# Variants of a nanobody against a Mesorhizobium DUF2249 protein

The target is a DUF2249 domain-containing protein from an unclassified Mesorhizobium.

Target sequence: MGGKSPANFNEEQQDEPYDVRRLHAARKQSAIMSMFDGLEPGQTFSVILDFDPGRLMRQCEASFAGDLVWVCLEIGPPEWLIEIGKRETAR

Starting nanobody, numbered sequentially along the chain: QVQLVESGGGMVQPGGSLRLSCAASGFPLSRRAMSWVRRAPGKGPEWVSTIIGAEARTYYADSVKGRFTISRDNAKNTLYLQMNSLKPEDTALYYCARLLGFLFKTPGYDHWGQGTQVTVSS

Here is the predicted structure of the unmutated complex.
Amino acid sequence: MGGKSPANFNEEQQDEPYDVRRLHAARKQSAIMSMFDGLEPGQTFSVILDFDPGRLMRQCEASFAGDLVWVCLEIGPPEWLIEIGKRETAR
Amino acid sequence: QVQLVESGGGMVQPGGSLRLSCAASGFPLSRRAMSWVRRAPGKGPEWVSTIIGAEARTYYADSVKGRFTISRDNAKNTLYLQMNSLKPEDTALYYCARLLGFLFKTPGYDHWGQGTQVTVSS
Repeated sequence: MGGKSPANFNEEQQDEPYDVRRLHAARKQSAIMSMFDGLEPGQTFSVILDFDPGRLMRQCEASFAGDLVWVCLEIGPPEWLIEIGKRETAR
Repeated sequence: QVQLVESGGGMVQPGGSLRLSCAASGFPLSRRAMSWVRRAPGKGPEWVSTIIGAEARTYYADSVKGRFTISRDNAKNTLYLQMNSLKPEDTALYYCARLLGFLFKTPGYDHWGQGTQVTVSS
């Protein structure tokens, strides 16, 4: 058995990380950028990558100045887990 | 196979100290964001502390800042929580967990252990 939940946790389960490893190589970055572009401020998602995320990070920075969320939760290789998003704007 | 095993819990008087350990296998702790989470009697899970990245950046819940220290020993693949100045409200089952999302409203985890009990009472 893989990972296990403790019996005592009540999780409000958010979506599983978006796993792009099985997408065609030409589509991986555009799929992630499509999800990123659709985010509202205050929203994030996590992705599983099988490639160095440096270019993706620069592309996110270029498409959304200022309040980018970028957290590396697992350092590759062979895989990276990155939390990507848009920080909430005060109102 | 990912496995996390917590230990080091016990009974201690207020003001005392404990160090919790979390032995990890199946993955290198140096490459993975990790948290301590606790569950007090009758309450849901509460995030305690997180260690992220190669530089080992650390974060703490306000309720434990200045009293608890998260750390890791990459050679032993073990995560620690040093708990000082313990209070009765720290009584809980403590888990170490692998983080799926840190800035979610409710942090997500994909693996955690069985927990180790900490009881602070006179």

All structures and effects on binding described here are computed, not measured.

Design 1. P107E and Y109W change the nanobody's CDR3, where P107 grazes target Q14 and Y109 has no consistent partner. The predicted effect is strongly negative, and the starting design remains the current lead. The variant cannot be placed reliably on the target. The sparse original contacts do not explain this, although losing a proline and enlarging a nearby ring could reshape the loop.

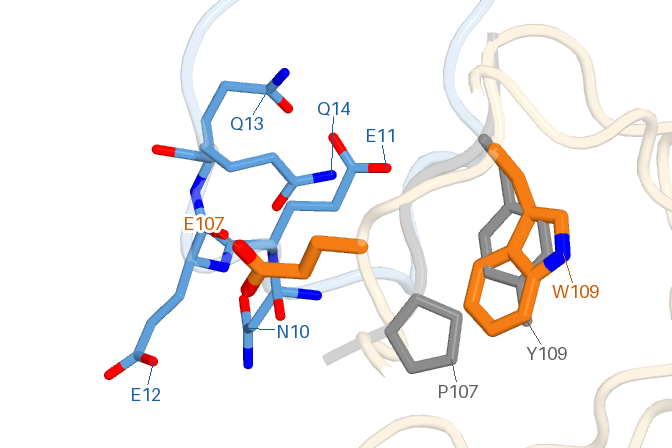
P107E and Y109W overlaid on the earlier pose near target N10 to Q14, with old side chains gray, new ones orange and target residues blue. Dashes in these pictures mark polar contacts in a single prediction; only those that persist from model to model count as bonds in the text.

Design 2. L103G and F104E replace adjacent hydrophobic residues in CDR3. L103 rests against target V69, and both make backbone hydrogen bonds to target E83. Predicted binding is greatly reduced, with no dependable model of the complex. Glycine removes the leucine's nonpolar surface and loosens the backbone, while glutamate brings a negative charge toward an acidic partner. Either could be responsible.

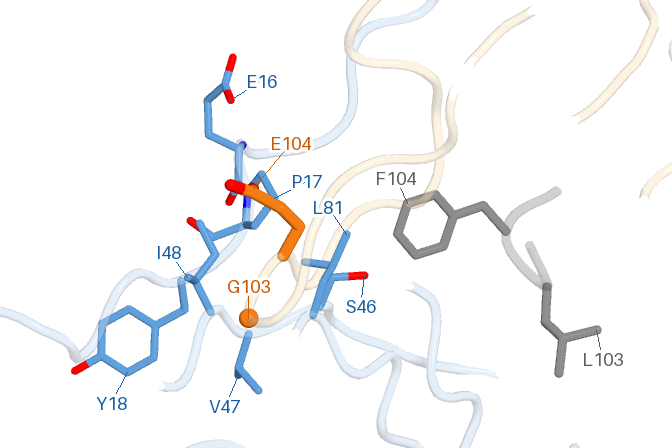
L103G and F104E on the earlier pose, with target P17, Y18, S46, I48 and L81.

Design 3. S30M in CDR1 is paired with I52F in CDR2. S30 only brushes target I75, whereas I52 lies against target V71. Together the changes are predicted to impair binding severely, and no clear binding mode emerges. Both side chains grow, so crowding beside this target strand is plausible, though it cannot be assigned to either one.

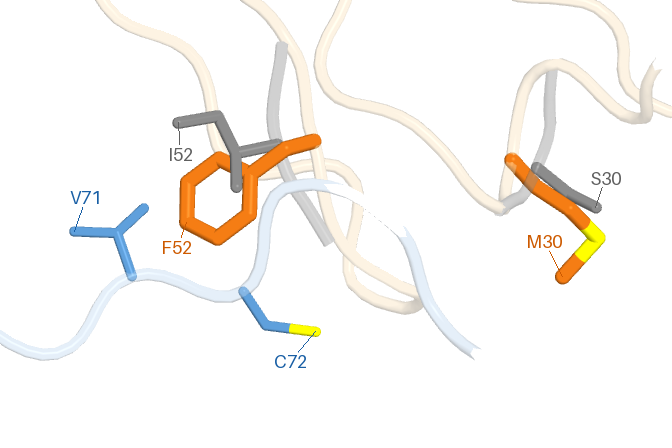
S30M and I52F superimposed on the earlier pose, with target V71 and C72.

Design 4. R32Y changes the CDR1 arginine that lies along target E74 and forms a salt bridge with it. G101T adds a side chain in CDR3, where the glycine skims target S46, L73 and E83. The predicted effect is large and negative, leaving the nanobody's position uncertain. Tyrosine cannot replace the charge pair, and a branched threonine may not fit where glycine does.

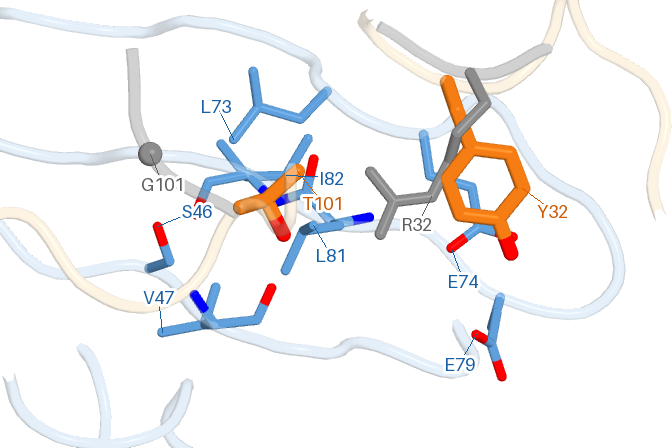
R32Y and G101T on the earlier pose, with target S46, L73, E74 and L81.

Design 5. A33Y comes with Y109A. In CDR1, A33 nestles against target L73, and their backbones share a hydrogen bond; nanobody Y109 makes no lasting contact. Predicted binding falls sharply, and there is no trustworthy complex to inspect. Backbone pairing holds the chains close at position 33, probably leaving little room for a tyrosine, but the change at 109 may also contribute.

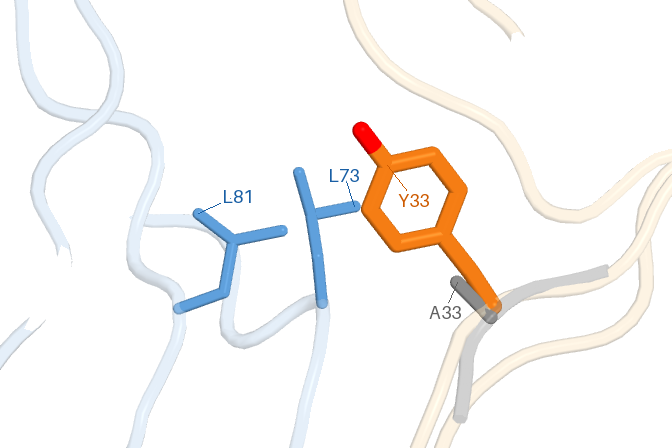
A33Y overlaid on the earlier pose beside target L73 and L81.

Design 6. R32N and L103H alter the nanobody's salt-bridge partner for target E74 and the leucine that meets target V69 and E83. This pair is predicted to impair binding greatly, and its orientation on the target is unresolved. Asparagine is short and neutral, and histidine is more polar than leucine, so two separate attachments may weaken at once.

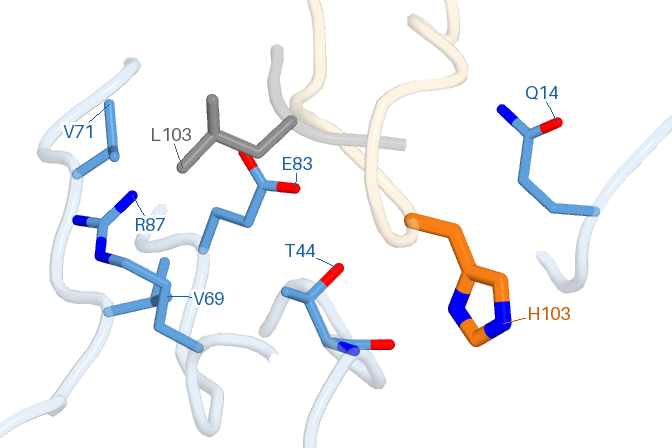
L103H on the earlier pose, with target T44, V69, V71 and E83.

Design 7. L103K and H111N both fall in CDR3. L103 contacts target V69 and E83, while H111 only grazes G2 and G3 at the target's N terminus. Predicted binding is much reduced, again without a reliable placement. Because the histidine contributes so little contact, putting a charge against the target's valine is the likelier cause.

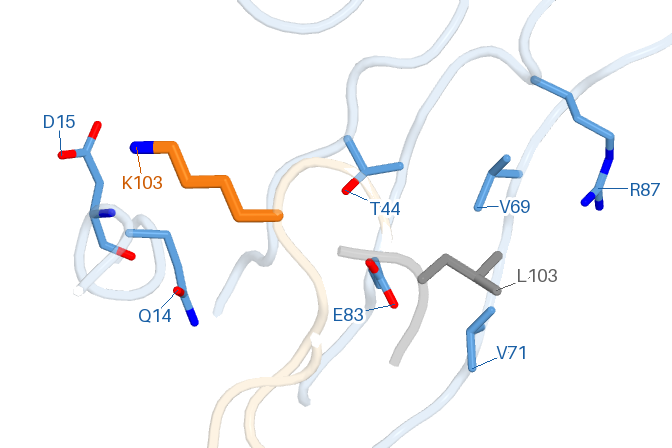
L103K superimposed on the earlier pose, with target T44, V69, V71, E83 and R87.

Design 8. A54E in CDR2 and G108R in CDR3 replace small residues that lightly touch target I75 and Q14, respectively. The predicted effect is positive, and this becomes the current lead. E54 now leans on target I75, while R108 lies along target Q14 and forms a salt bridge with E83. Nanobody F102 gains contact with target V71 and L73, although I52 loses its contact with V71. The longer side chains probably reach unused surface, with arginine complementing its negative charge, but their contributions cannot be separated.

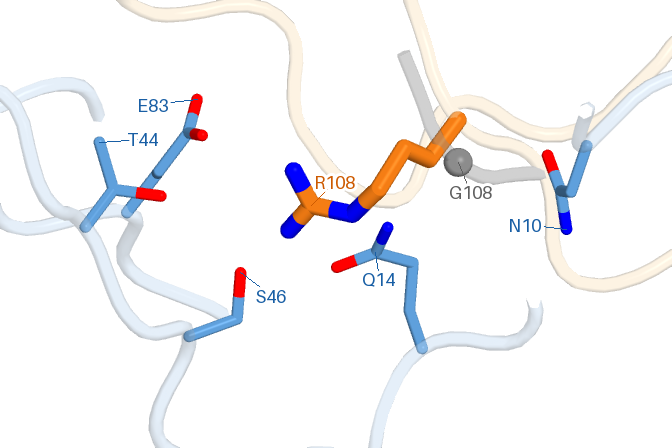
G108R with target N10, Q14, T44, S46 and E83.

Design 9. L100N and F104T make CDR3 more polar. In the current lead, L100 touches target P17 and makes a backbone hydrogen bond to S46, while F104 spreads across target G42, T44, V69 and G85 to R87. Predicted binding drops steeply. The nanobody shifts, N100 retains only the bond to S46, and T104 has just a backbone hydrogen bond to target E83. Nanobody F102 also leaves target V71 and L73, so the cost may come from losing several nonpolar contacts together.

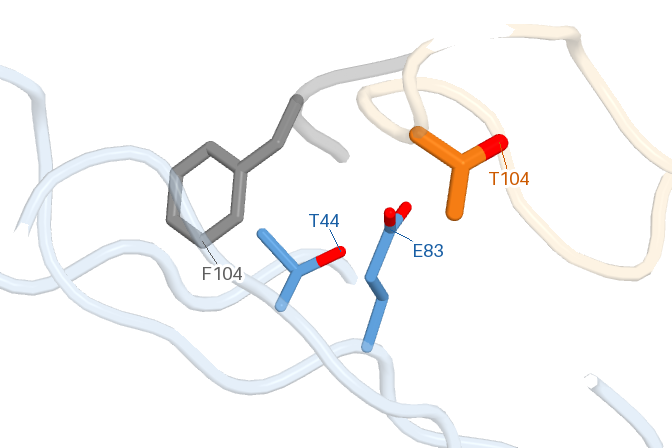
F104T near target T44 and E83, with the old nanobody overlaid on the new pose.

Design 10. L99V and F102W resize two CDR3 residues that share target L73; F102 also contacts target V71 and bonds through its backbone to E83. Predicted binding is essentially unchanged, so the current lead stays. V99 keeps only marginal contact, and W102 holds V71 and E83 but gives up L73. New contacts from nanobody L103 to target T44 and I84, and from R108 to target T44, may compensate.

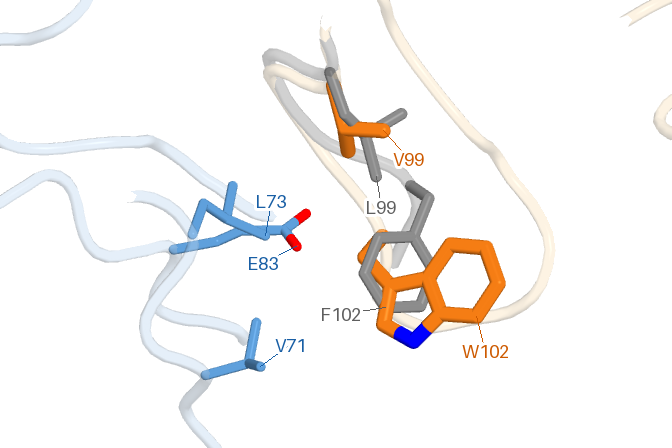
L99V and F102W with target V71, L73 and E83.

Design 11. F104S replaces the ring covering the target patch around T44 and V69, and R108K replaces the arginine that meets target Q14 and E83. The predicted effect is about neutral, and neither change is kept. S104 hydrogen-bonds to target T44, K108 forms a salt bridge with target D15, and several nonpolar contacts rearrange. The ring at 104 therefore seems dispensable in this setting, perhaps because the new polar interactions offset its loss.

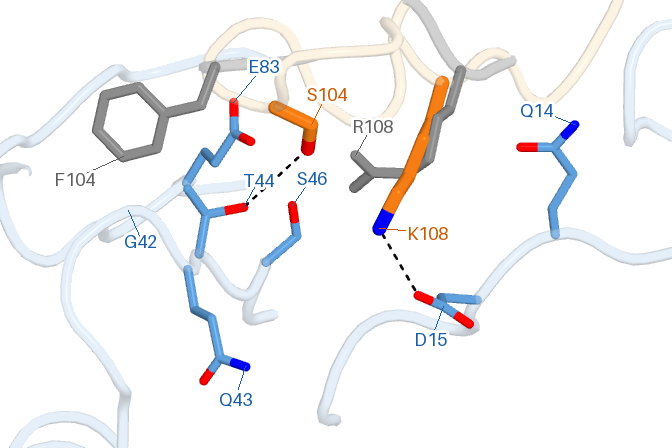
F104S and R108K with target Q14, D15, G42, T44 and E83.

Design 12. P28T changes a CDR1 residue with no regular target partner, and F102I changes the CDR3 ring lying over target V71 and L73. Predicted binding is improved, and both changes enter the current lead. T28 still makes no consistent contact, while I102 keeps both hydrophobic partners and the backbone bond to target E83. Nanobody L103 adds target T44 and I84, as L99 loses L73. The smaller isoleucine may let the loop settle better, though an indirect effect of T28 is possible.

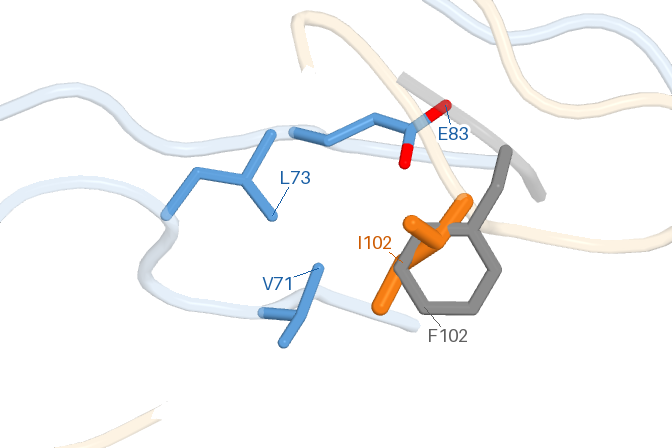
F102I with target V71, L73 and E83.

Design 13. L100T and P107R both lie in CDR3. L100 sits against target D15 and P17, with a backbone bond to S46, and P107 has no stable contact. The pair is predicted to improve binding and is carried into the current lead. T100 preserves those contacts, reaches target L81 and hydrogen-bonds to D15, whereas R107 merely brushes target Q13. Nanobody Y109 now pairs its backbone with those of target Q13 and D15, and framework R39 meets target F9. Threonine's hydroxyl and methyl groups seem suited to this partly polar site, while removing the proline may permit the backbone pairing.

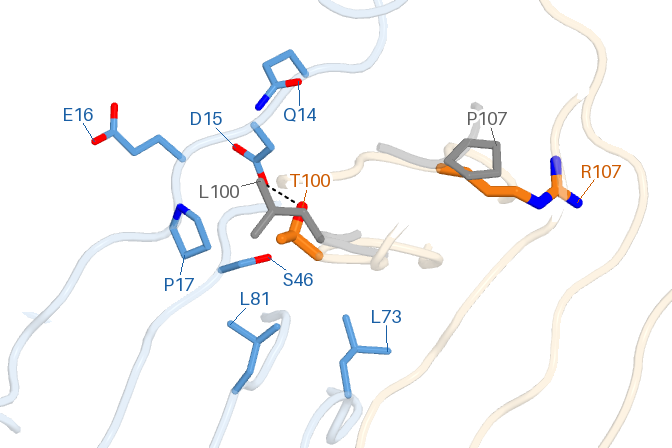
L100T and P107R with target Q14, D15, P17, S46 and L81.

Design 14. Y109M and D110T alter the CDR3 segment in which Y109 pairs with the backbone of target Q13 and D15, and D110 has a backbone hydrogen bond to target Q14. The predicted effect is negative, so the current lead stands. M109 touches target F9 instead, T110 has no persistent partner, and nanobody T100 loses target D15. Although the bonds at 109 and 110 involve the backbone, the original side chains probably help position the segment to make them.

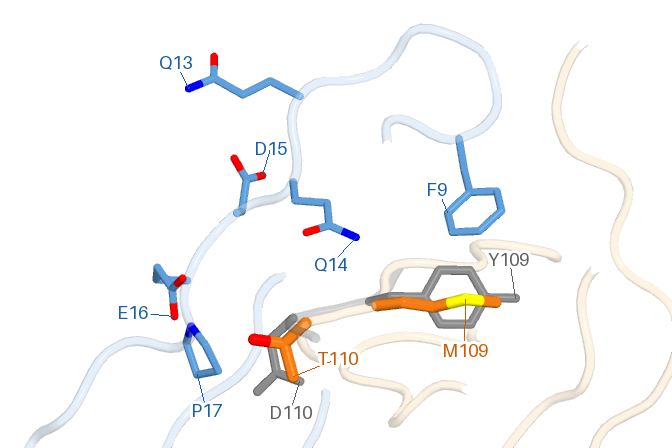
Y109M and D110T with target F9 and Q13 to P17.

Design 15. L103G and F104A shorten two CDR3 side chains. L103 now contacts target T44, V69, V71, E83 and I84, and F104 covers target G42, T44, V69, G85 and K86. Predicted binding is greatly reduced. The nanobody moves, both new residues make only glancing contact, and nanobody V37 and T100 lose target F9 and D15, respectively. Since design 11 tolerates a small residue at 104, the missing leucine is the stronger suspect.

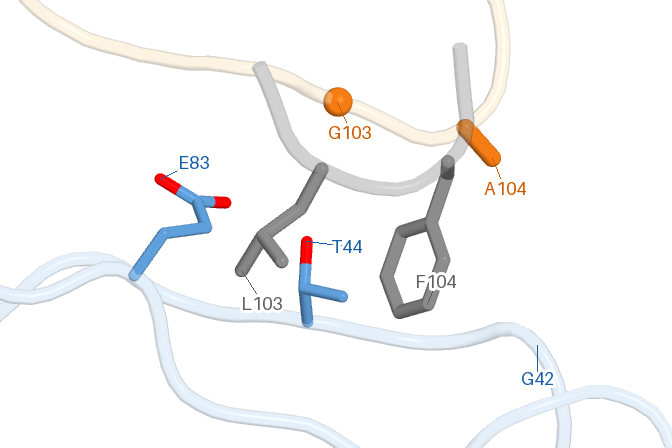
L103G and F104A near target G42, T44 and E83, with the old nanobody overlaid on the new pose.

Design 16. L103Q and F104S put polar groups in place of the same pair, which covers the target surface around T44 and V69. The predicted effect is strongly negative, and the complex cannot be modelled with confidence. Serine at 104 is tolerated alongside R108K, which points to glutamine being a poor substitute for leucine against the target's valines, although position 103 is never changed alone.

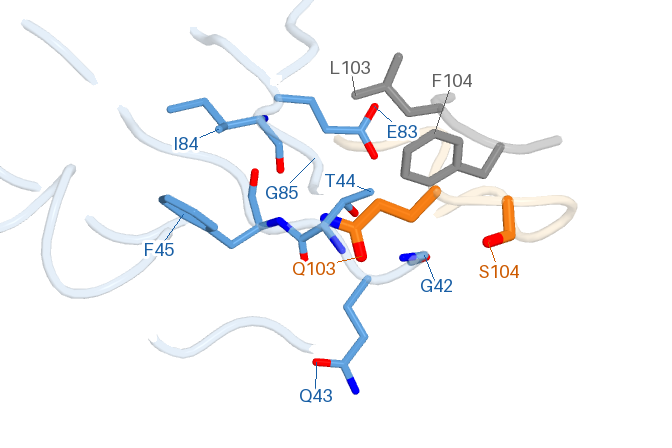
L103Q and F104S on the earlier pose, with target G42, T44, E83, I84 and G85.

The best design overall is design 13, which carries P28T, A54E, L100T, F102I, P107R and G108R. Its interface is modelled with confidence, and its predicted binding is greatly improved over the start.

Final sequence: QVQLVESGGGMVQPGGSLRLSCAASGFTLSRRAMSWVRRAPGKGPEWVSTIIGEEARTYYADSVKGRFTISRDNAKNTLYLQMNSLKPEDTALYYCARLTGILFKTRRYDHWGQGTQVTVSS

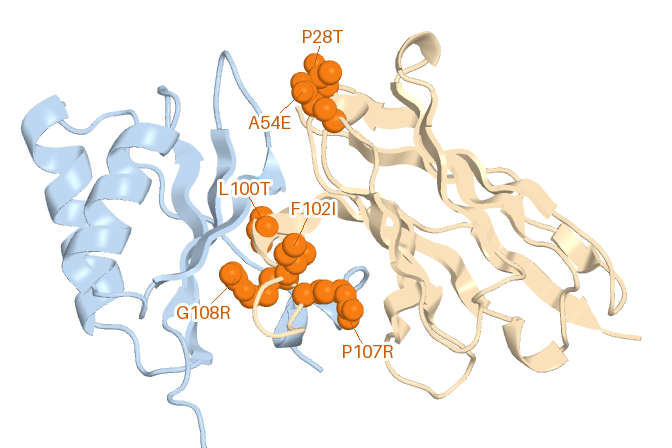
The whole final complex, with the target pale blue, the nanobody pale orange and side chains that differ from the start as orange spheres.

The predictions favor a binder that pairs its backbone with the target in two places. In CDR1, R31 and A33 bond to target I75 and L73, while R32 supplies a positive charge for target E74. In CDR3, Y109 and D110 follow target Q13 to D15 and are best retained. Framework V37, R39, P45, Y95 and W112 surround target F9, though none of them is varied here.

Across the target's strands, the favored side chains are hydrophobic: isoleucine at 102 against target V71 and L73, and especially leucine at 103 against V69 and its neighbors. Position 104 appears more forgiving when that leucine remains. Near the target's acidic D15 and E83, the preferred combinations have a small hydrogen-bonding residue at 100 and a positive charge at 108, which arrive together with R107 and E54, respectively.

The predictions argue against glycine or polar residues at 103, loss of the charge at 32, and added bulk at 30, 33, 52 or 101. Each of these cautions rests on paired changes, and the evidence is most consistent for keeping L103.